Side-chain edits in a minibinder against a cyclic nucleotide-binding domain-containing protein

The target was a cyclic nucleotide-binding domain-containing protein from Hyphomicrobiales.

Target sequence: MTIEKCINEYDASEMIFEEGSTGRELFVVLDGKVDIVKNSGADRTVIVTLGKGEFFGEMAVIDGSARSASAVAAIAGTRVMRINHARFVYLVSQQPAFALMIMDALSKRLRASNAVNFRTAAP

Starting binder sequence: QAERISRRARRRVTRAVRIAYRIAARARGASSPSASREILREAILYYVVSVVQIEDEDEEEQRQ

A model of the two together, with the target as the first chain:
Amino acid sequence: MTIEKCINEYDASEMIFEEGSTGRELFVVLDGKVDIVKNSGADRTVIVTLGKGEFFGEMAVIDGSARSASAVAAIAGTRVMRINHARFVYLVSQQPAFALMIMDALSKRLRASNAVNFRTAAP
Amino acid sequence: QAERISRRARRRVTRAVRIAYRIAARARGASSPSASREILREAILYYVVSVVQIEDEDEEEQRQ
């Protein structure tokens, strides 16, 4: 079935994509949990953990930039659906509420990133 | 646009949008803001999965 070609399943700690890599797909969590992770040398910081119905990878689709963080399956049996750029545009065109959900996810990601960066900018 | 999917597939997408609205309408009766957000998330997930399914099936049919 063609929809199964867009669904990936992962074991715990398996990488979905790596910070700095290129890609123009976003993802929605179908089951399980996904950690969004930033690396600083040997240190690893989980920025946010996403569950069913939450989206990730949207920044690369929206602005064409490299992945700003890694996405890692947090638990075994985590399933995600991949959405390429053309499909993203179509989904927005048919239901603008989808875009509002993406904007909300982006806003939450921005707040989490600012909180981490701001702590490291001590006097 | 119209040339991306068939007329039959467009009707199926329209129906999926209507069903998603019915799911979302249940949020008005939710007991809390977090319950409301969960229902709205469910509606969007239904929409996304349905449209991906419809588009993939339509592409397969057009190849035959």
């Amino acid at each position: 079935m063609t929809i199964e070609k867009c669904i990936n399943e992962y074991d715990a700690s398996e990488m979905i994509f790596e910070e700095g890599s290129t890609g123009r797909e976003l993802f929605v969590v179908l089951d399980g949990k996904v950690d969004i992770v930033k690396n600083s040398g040997a240190d690893r910081t989980v920025i946010v953990t996403l569950g069913k119905g939450e989206f990730f990878g949207e920044m690369a689709v929206i602005d064409g930039s490299a992945r700003s963080a890694s996405a890692v399956a947090a638990i075994a049996g985590t399933r995600v659906m991949r959405i390429n750029h053309a499909r993203f545009v179509y989904l927005v065109s048919q239901q603008p509420a989808f875009a509002l959900m993406i904007m909300d996810a982006l806003s939450k990601r921005l707040r989490a990133s600012n909180a981490v960066n701001f702590r490291t900018a001590a006097p | 646009q119209a040339e991306r999917i068939s007329r039959r597939a467009r009707r199926r997408v329209t129906r999926a949008v209507r069903i998603a609205y019915r799911i979302a309408a249940r949020a008005r009766g939710a007991s809390s803001p977090s319950a409301s957000r969960e229902i709205l998330r469910e509606a969007i997930l239904y929409y996304v999965v349905s449209v991906v399914q419809i588009e993939d099936e339509d592409e397969e049919e057009q190849r035959q």

All structures and effects described here were predicted by computation, and none was tested in an experiment.

1. The edits R41Y and Q53R, both in the binder's second helix, were together expected to reduce affinity. In the starting binder, Arg41 lay against target Gly53 and Met101, whereas Gln53 had no stable partner. The mutant could not be placed reliably on the target, so its contacts were unknown. Replacing the flexible, charged Arg41 with a rigid ring was a plausible cause, although neither edit was tried alone. The starting binder remained the parent sequence.

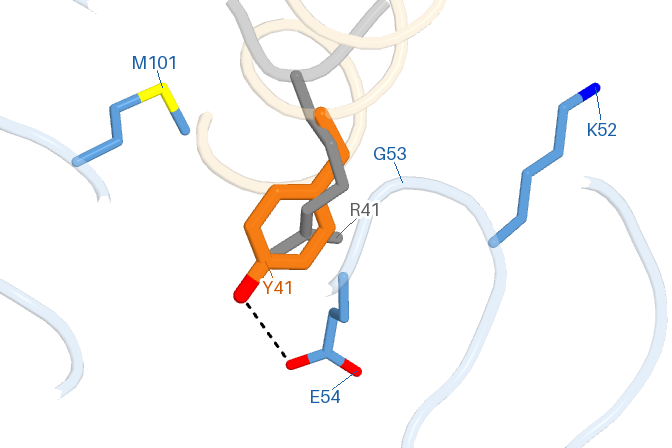
Edit R41Y beside target Lys52, Gly53, Glu54 and Met101, with the old side chain in gray, the new one in orange and target residues in blue. Only one of the repeated predictions is pictured each time, with dashes for its possible hydrogen bonds; the text goes by what most predictions agree on, which may be fewer bonds.

2. V17Q, in the first helix, left predicted affinity about the same. Binder Val17 only grazed target Gln95, and the more polar glutamine found no lasting contact. So marginal a contact apparently cost little to lose. The edit was not kept.

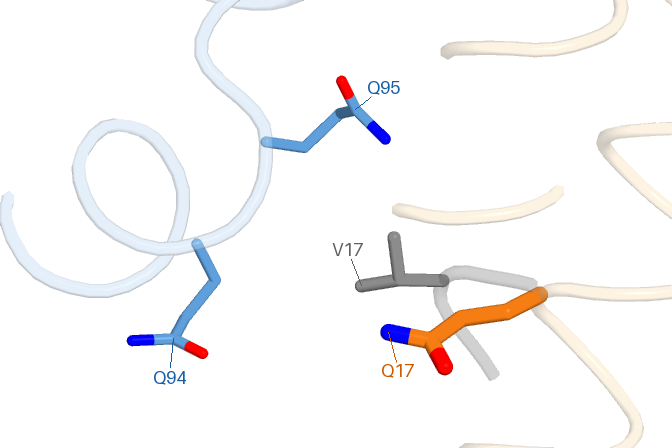
Edit V17Q with target Gln94 and Gln95.

3. E3I, in the loop near the binder's amino terminus, was expected to enhance affinity. The glutamate had made no persistent contact, but the isoleucine rested against target Ala86 and Tyr90. A methyl group and an aromatic ring offer a suitable surface for a branched hydrocarbon, so the gain probably came from added nonpolar packing on this target helix. This mutant became the parent sequence.

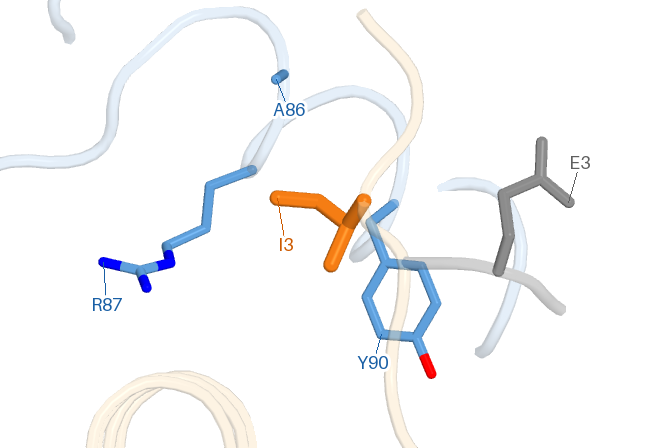
Edit E3I near target Ala86, Arg87 and Tyr90, with the old binder laid onto the new pose.

4. A large reduction in affinity was expected from V48L with D56E, both in the second helix. In the parent sequence, Val48 nestled among target Phe55, Leu91 and Phe98, while Asp56 touched target Thr2 and formed a salt bridge with target Arg87. No dependable bound structure emerged for the mutant. Each edit preserved chemical character but added a carbon, which suggested that size mattered at one or both sites. Both were discarded.

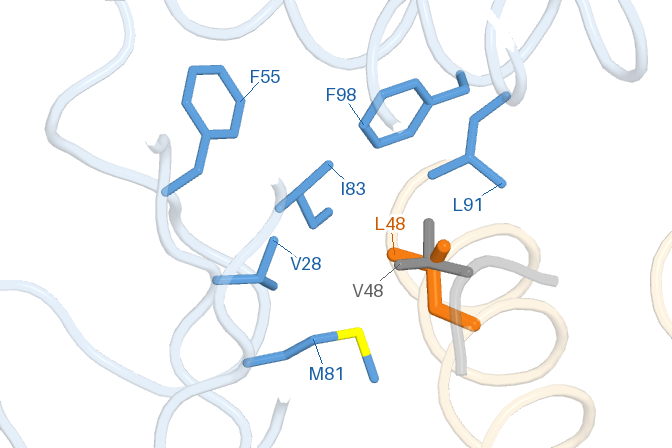
Edit V48L among target Val28, Phe55, Met81, Ile83, Leu91 and Phe98.

5. The second-helix mutant E57N was expected to bind about as well as the parent sequence. Neither the glutamate nor the uncharged asparagine held a steady contact with the target. Elsewhere, binder Glu59 gained a salt bridge to target Arg87, and binder Arg41 lost its packing against target Glu54, with no evident net effect. Glu57 was retained.

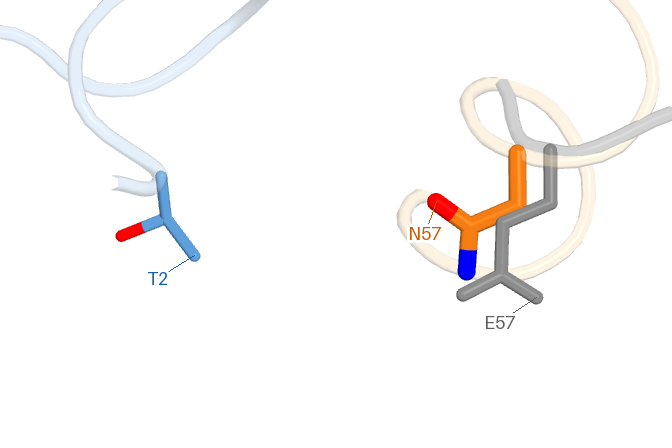
Edit E57N with target Thr2.

6. Y47F, also in the second helix, made no appreciable difference to expected affinity. Binder Tyr47 had hydrogen-bonded to the backbone of target Leu91 and Gln95 while lying against Leu91, Gln94 and Gln95. Phenylalanine, lacking the hydroxyl, gave up the hydrogen bonds but preserved the packing. The ring therefore seemed to supply most of this residue's contribution. The parent sequence kept its tyrosine.

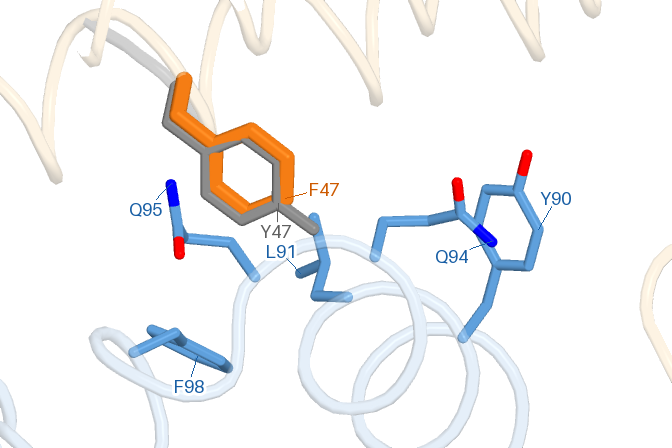
Edit Y47F beside target Tyr90, Leu91, Gln94, Gln95 and Phe98.

7. With E57D, predicted affinity was essentially unchanged. The shorter acid, like the glutamate it replaced, did not engage the target consistently. Taken with E57N, this suggested that neither length nor charge mattered much at binder position 57. The edit was not carried forward.

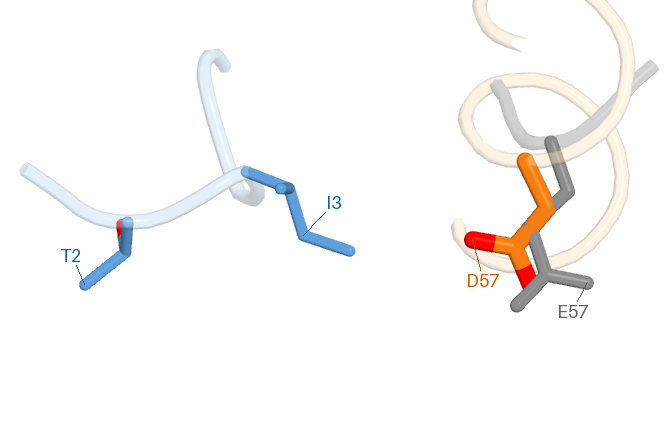
Edit E57D with target Thr2 and Ile3.

8. V49I, in the second helix, was expected neither to enhance nor to reduce affinity. Binder Val49 leaned on target Met81, and isoleucine reached target Leu30 as well. These nonpolar strand residues apparently accommodated an extra carbon, but the wider contact brought no clear benefit. Valine stayed in place.

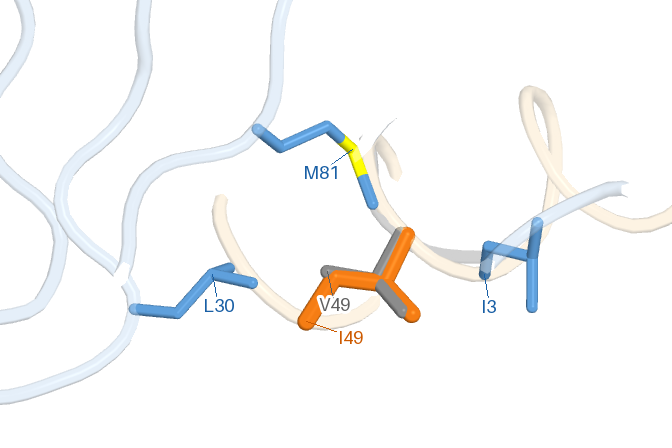
Edit V49I near target Ile3, Leu30 and Met81.

9. The mutant Q53E had much the same predicted affinity as the parent sequence. Both glutamine and glutamate at binder position 53 merely brushed target Ile3. The two are similar in shape, and the new charge was presumably tolerated because it lay at the edge of the interface. The edit was set aside.

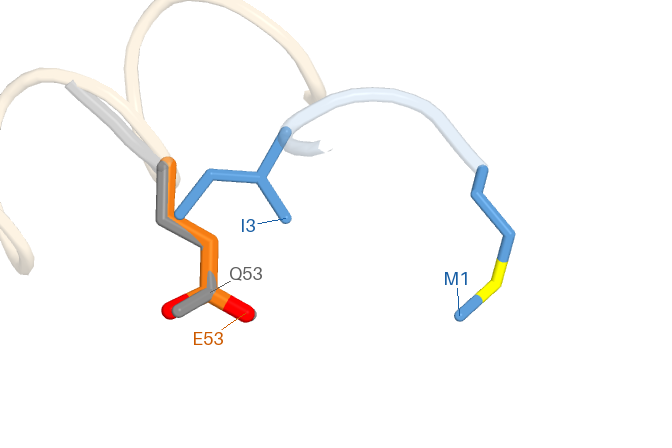
Edit Q53E with target Met1 and Ile3.

10. Combining V13I in the first helix with V48I in the second was expected to reduce affinity sharply. Binder Val13 had rested on target Gln94, and binder Val48 on target Phe55, Leu91 and Phe98. The mutant's binding arrangement was too uncertain to interpret. As in mutant 4, a larger residue at position 48 accompanied a large loss, consistent with a tight fit there, but V13I could also have contributed. Neither edit was kept.

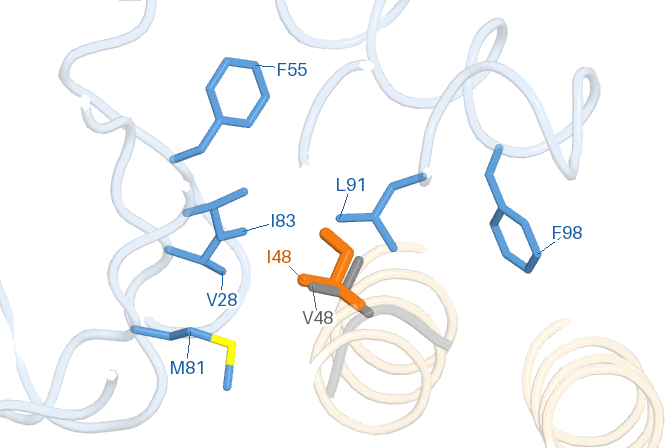
Edit V48I among target Val28, Phe55, Met81, Ile83, Leu91 and Phe98.

11. Reduced affinity was expected for V49L with Q53I. Leucine added target Leu30 to the valine's contact with Met81, and isoleucine settled against target Ile3 and Met81, where glutamine had only skimmed Ile3. Binder Arg41 also gained a hydrogen bond to the backbone of target Gly53. However, binder Val13 parted from target Gln94, binder Leu45 left target Lys52, and binder Tyr47 lost its hydrogen bond to the target Leu91 backbone. The new local packing may have shifted the binder at the expense of other contacts. The parent sequence was left as it was.

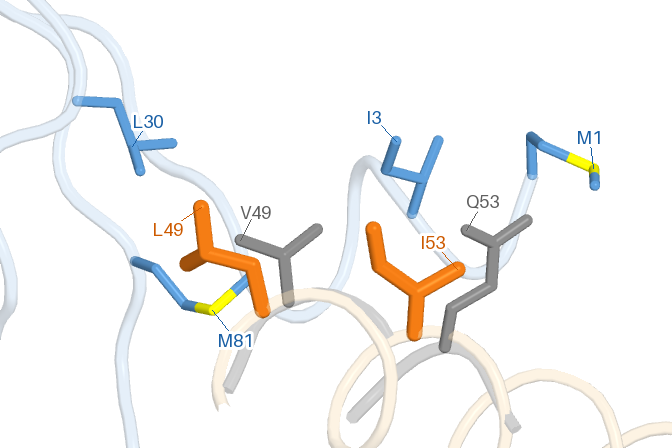
Edits V49L and Q53I with target Met1, Ile3, Leu30 and Met81.

12. Y21R in the first helix and I44F in the second were jointly expected to enhance affinity. Binder Ile44 had contacted target Phe55, Ala97, Phe98 and Met101; phenylalanine exchanged Ala97 for Val28 and kept the others. Binder Arg21 just reached target Gln95, where tyrosine had made no regular contact. In addition, binder Val17 closed against target Gln94 and Gln95, and binder Tyr47 traded target Gln94 for Phe98. An aromatic ring fitting a hydrophobic, partly aromatic site was the likelier explanation, though the edits were not separated. Both entered the parent sequence.

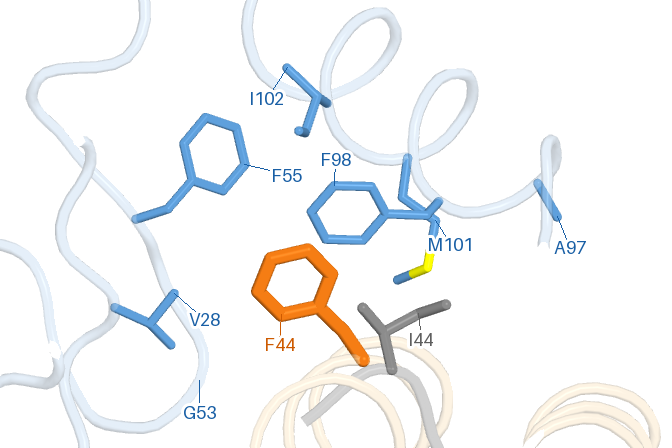
Edit I44F among target Val28, Gly53, Phe55, Ala97, Phe98, Met101 and Ile102.

13. The adjacent second-helix edits E55L and D56N were expected to enhance affinity greatly. Both original acids had formed salt bridges with target Arg87. Binder Leu55 instead lay against target Arg87 and Tyr90, while binder Asn56 hydrogen-bonded to Arg87, kept the contact with target Thr2 and added a hydrogen bond to its backbone. Binder Glu59 took over the ion pairing with Arg87. Meanwhile, binder Val52 exchanged target Arg87 for Cys6, and binder Val17 lost target Gln95. Arginine has a hydrocarbon stem as well as a charged tip, and the new arrangement may have served both. The edits were carried forward together, their separate contributions unknown.

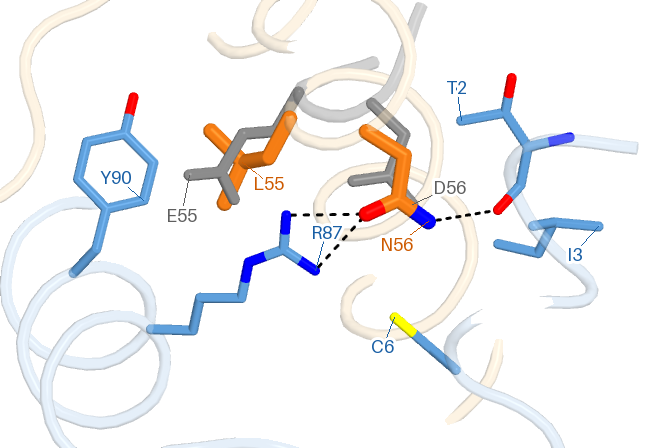
Edits E55L and D56N with target Thr2, Ile3, Cys6, Arg87 and Tyr90.

14. For Y47V with V48F, a steep reduction in affinity was predicted. Binder Tyr47 had packed against target Leu91, Gln95 and Phe98 and hydrogen-bonded to the target backbone, whereas valine scarcely reached Leu91. Binder Phe48 kept the former valine's contacts with target Ile83 and Phe98 and added Leu26, Val28, Met81 and Leu91. Binder Ile5 and Val17 also gained contacts, with target Tyr90 and Gln95 respectively. Since Y47F had been tolerated, the missing ring at position 47 or crowding at 48 seemed more likely causes than the missing hydrogen bonds. The mutant was dropped.

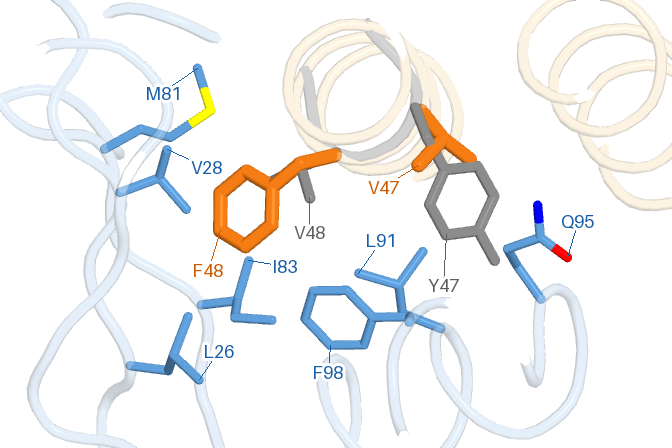
Edits Y47V and V48F with target Leu26, Val28, Met81, Ile83, Leu91, Gln95 and Phe98.

15. V13F paired with V49M was expected to reduce affinity substantially. Phenylalanine touched the same target residues as binder Val13, namely Tyr90 and Gln94, and methionine extended beyond target Met81 to Ile3 and Leu30. The binder's own Ile3 gained contact with target Arg87, but binder Val17 lost target Gln94, and binder Tyr47 lost its hydrogen bond to the target Gln95 backbone. Added bulk may have disturbed the seating of the helices, although these modest changes did not explain the size of the loss. Neither edit was adopted.

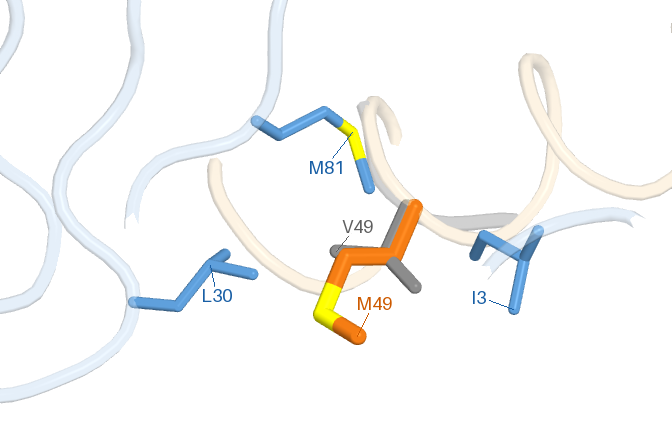
Edit V49M near target Ile3, Leu30 and Met81.

16. The second-helix edits R37K and L55D together reduced the expected affinity. Binder Arg37 had made only glancing contact with target Lys108, whereas the new lysine placed its positive charge close to that like-charged residue. Binder Asp55 stayed against target Arg87 and formed a salt bridge with it, but lacked the leucine's contact with target Tyr90. Elsewhere, binder Ile5 met target Tyr90, and binder Val52 regained target Arg87. Charge repulsion, poorer nonpolar packing at position 55 or both could have outweighed these additions. The parent sequence was retained.

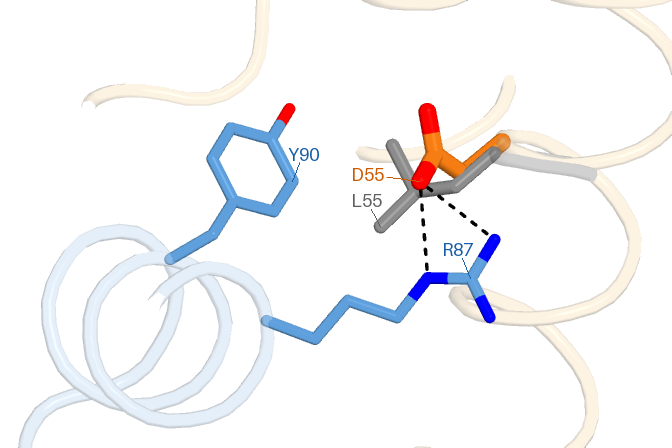
Edit L55D with target Arg87 and Tyr90.

Mutant 13 was the best design overall. It carried E3I, Y21R, I44F, E55L and D56N, its interface was modelled with confidence, and its predicted affinity was far greater than that of the starting binder.

Final binder sequence: QAIRISRRARRRVTRAVRIARRIAARARGASSPSASREILREAFLYYVVSVVQILNEDEEEQRQ

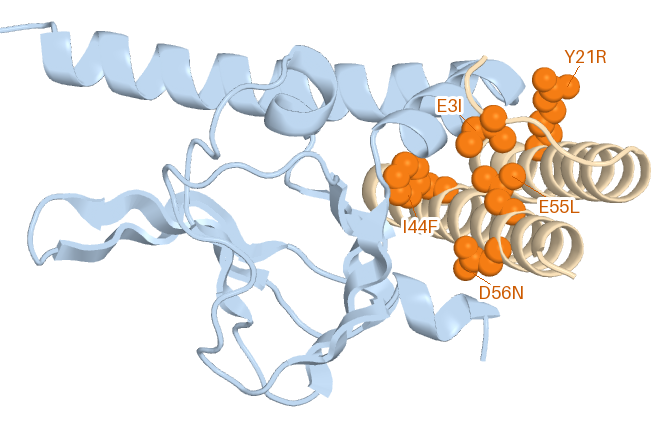
The whole final complex, with the target in pale blue, the binder in pale orange and side chains that differ from the start as orange spheres.

The predictions favored a binder whose second helix presented a closely fitted hydrophobic face to the target. At its center were a phenylalanine at position 44, against target Val28, Phe55, Phe98 and Met101; an aromatic ring at 47, with or without a hydroxyl, against target Leu91 and Gln95; and a small valine at 48, against target Ile83 and Phe98. Binder Leu45, Val49, Val51 and Val52 extended this face, Val13 and Val17 supported it from the first helix, and Arg41 paired with target Glu54.

Around target Ala86, Arg87 and Tyr90, the favored side chains were nonpolar at binder positions 3 and 55, a neutral hydrogen-bonding amide at 56 and an acid at 59 to meet the arginine. Of the retained edits, only E3I was assessed alone. Binder positions 17, 53 and 57 tolerated the single polar edits tried.

The predictions disfavored every mutant that enlarged binder Val48 or Val13, as well as those that removed the ring at 47, replaced Arg41, put leucine or methionine at 49, or combined an acid at 55 with a lysine close to target Lys108. Each of these cautions rested on paired edits. Overall, the target appeared to favor side chains matched to the available space, and additional contacts or salt bridges did not by themselves ensure higher predicted affinity.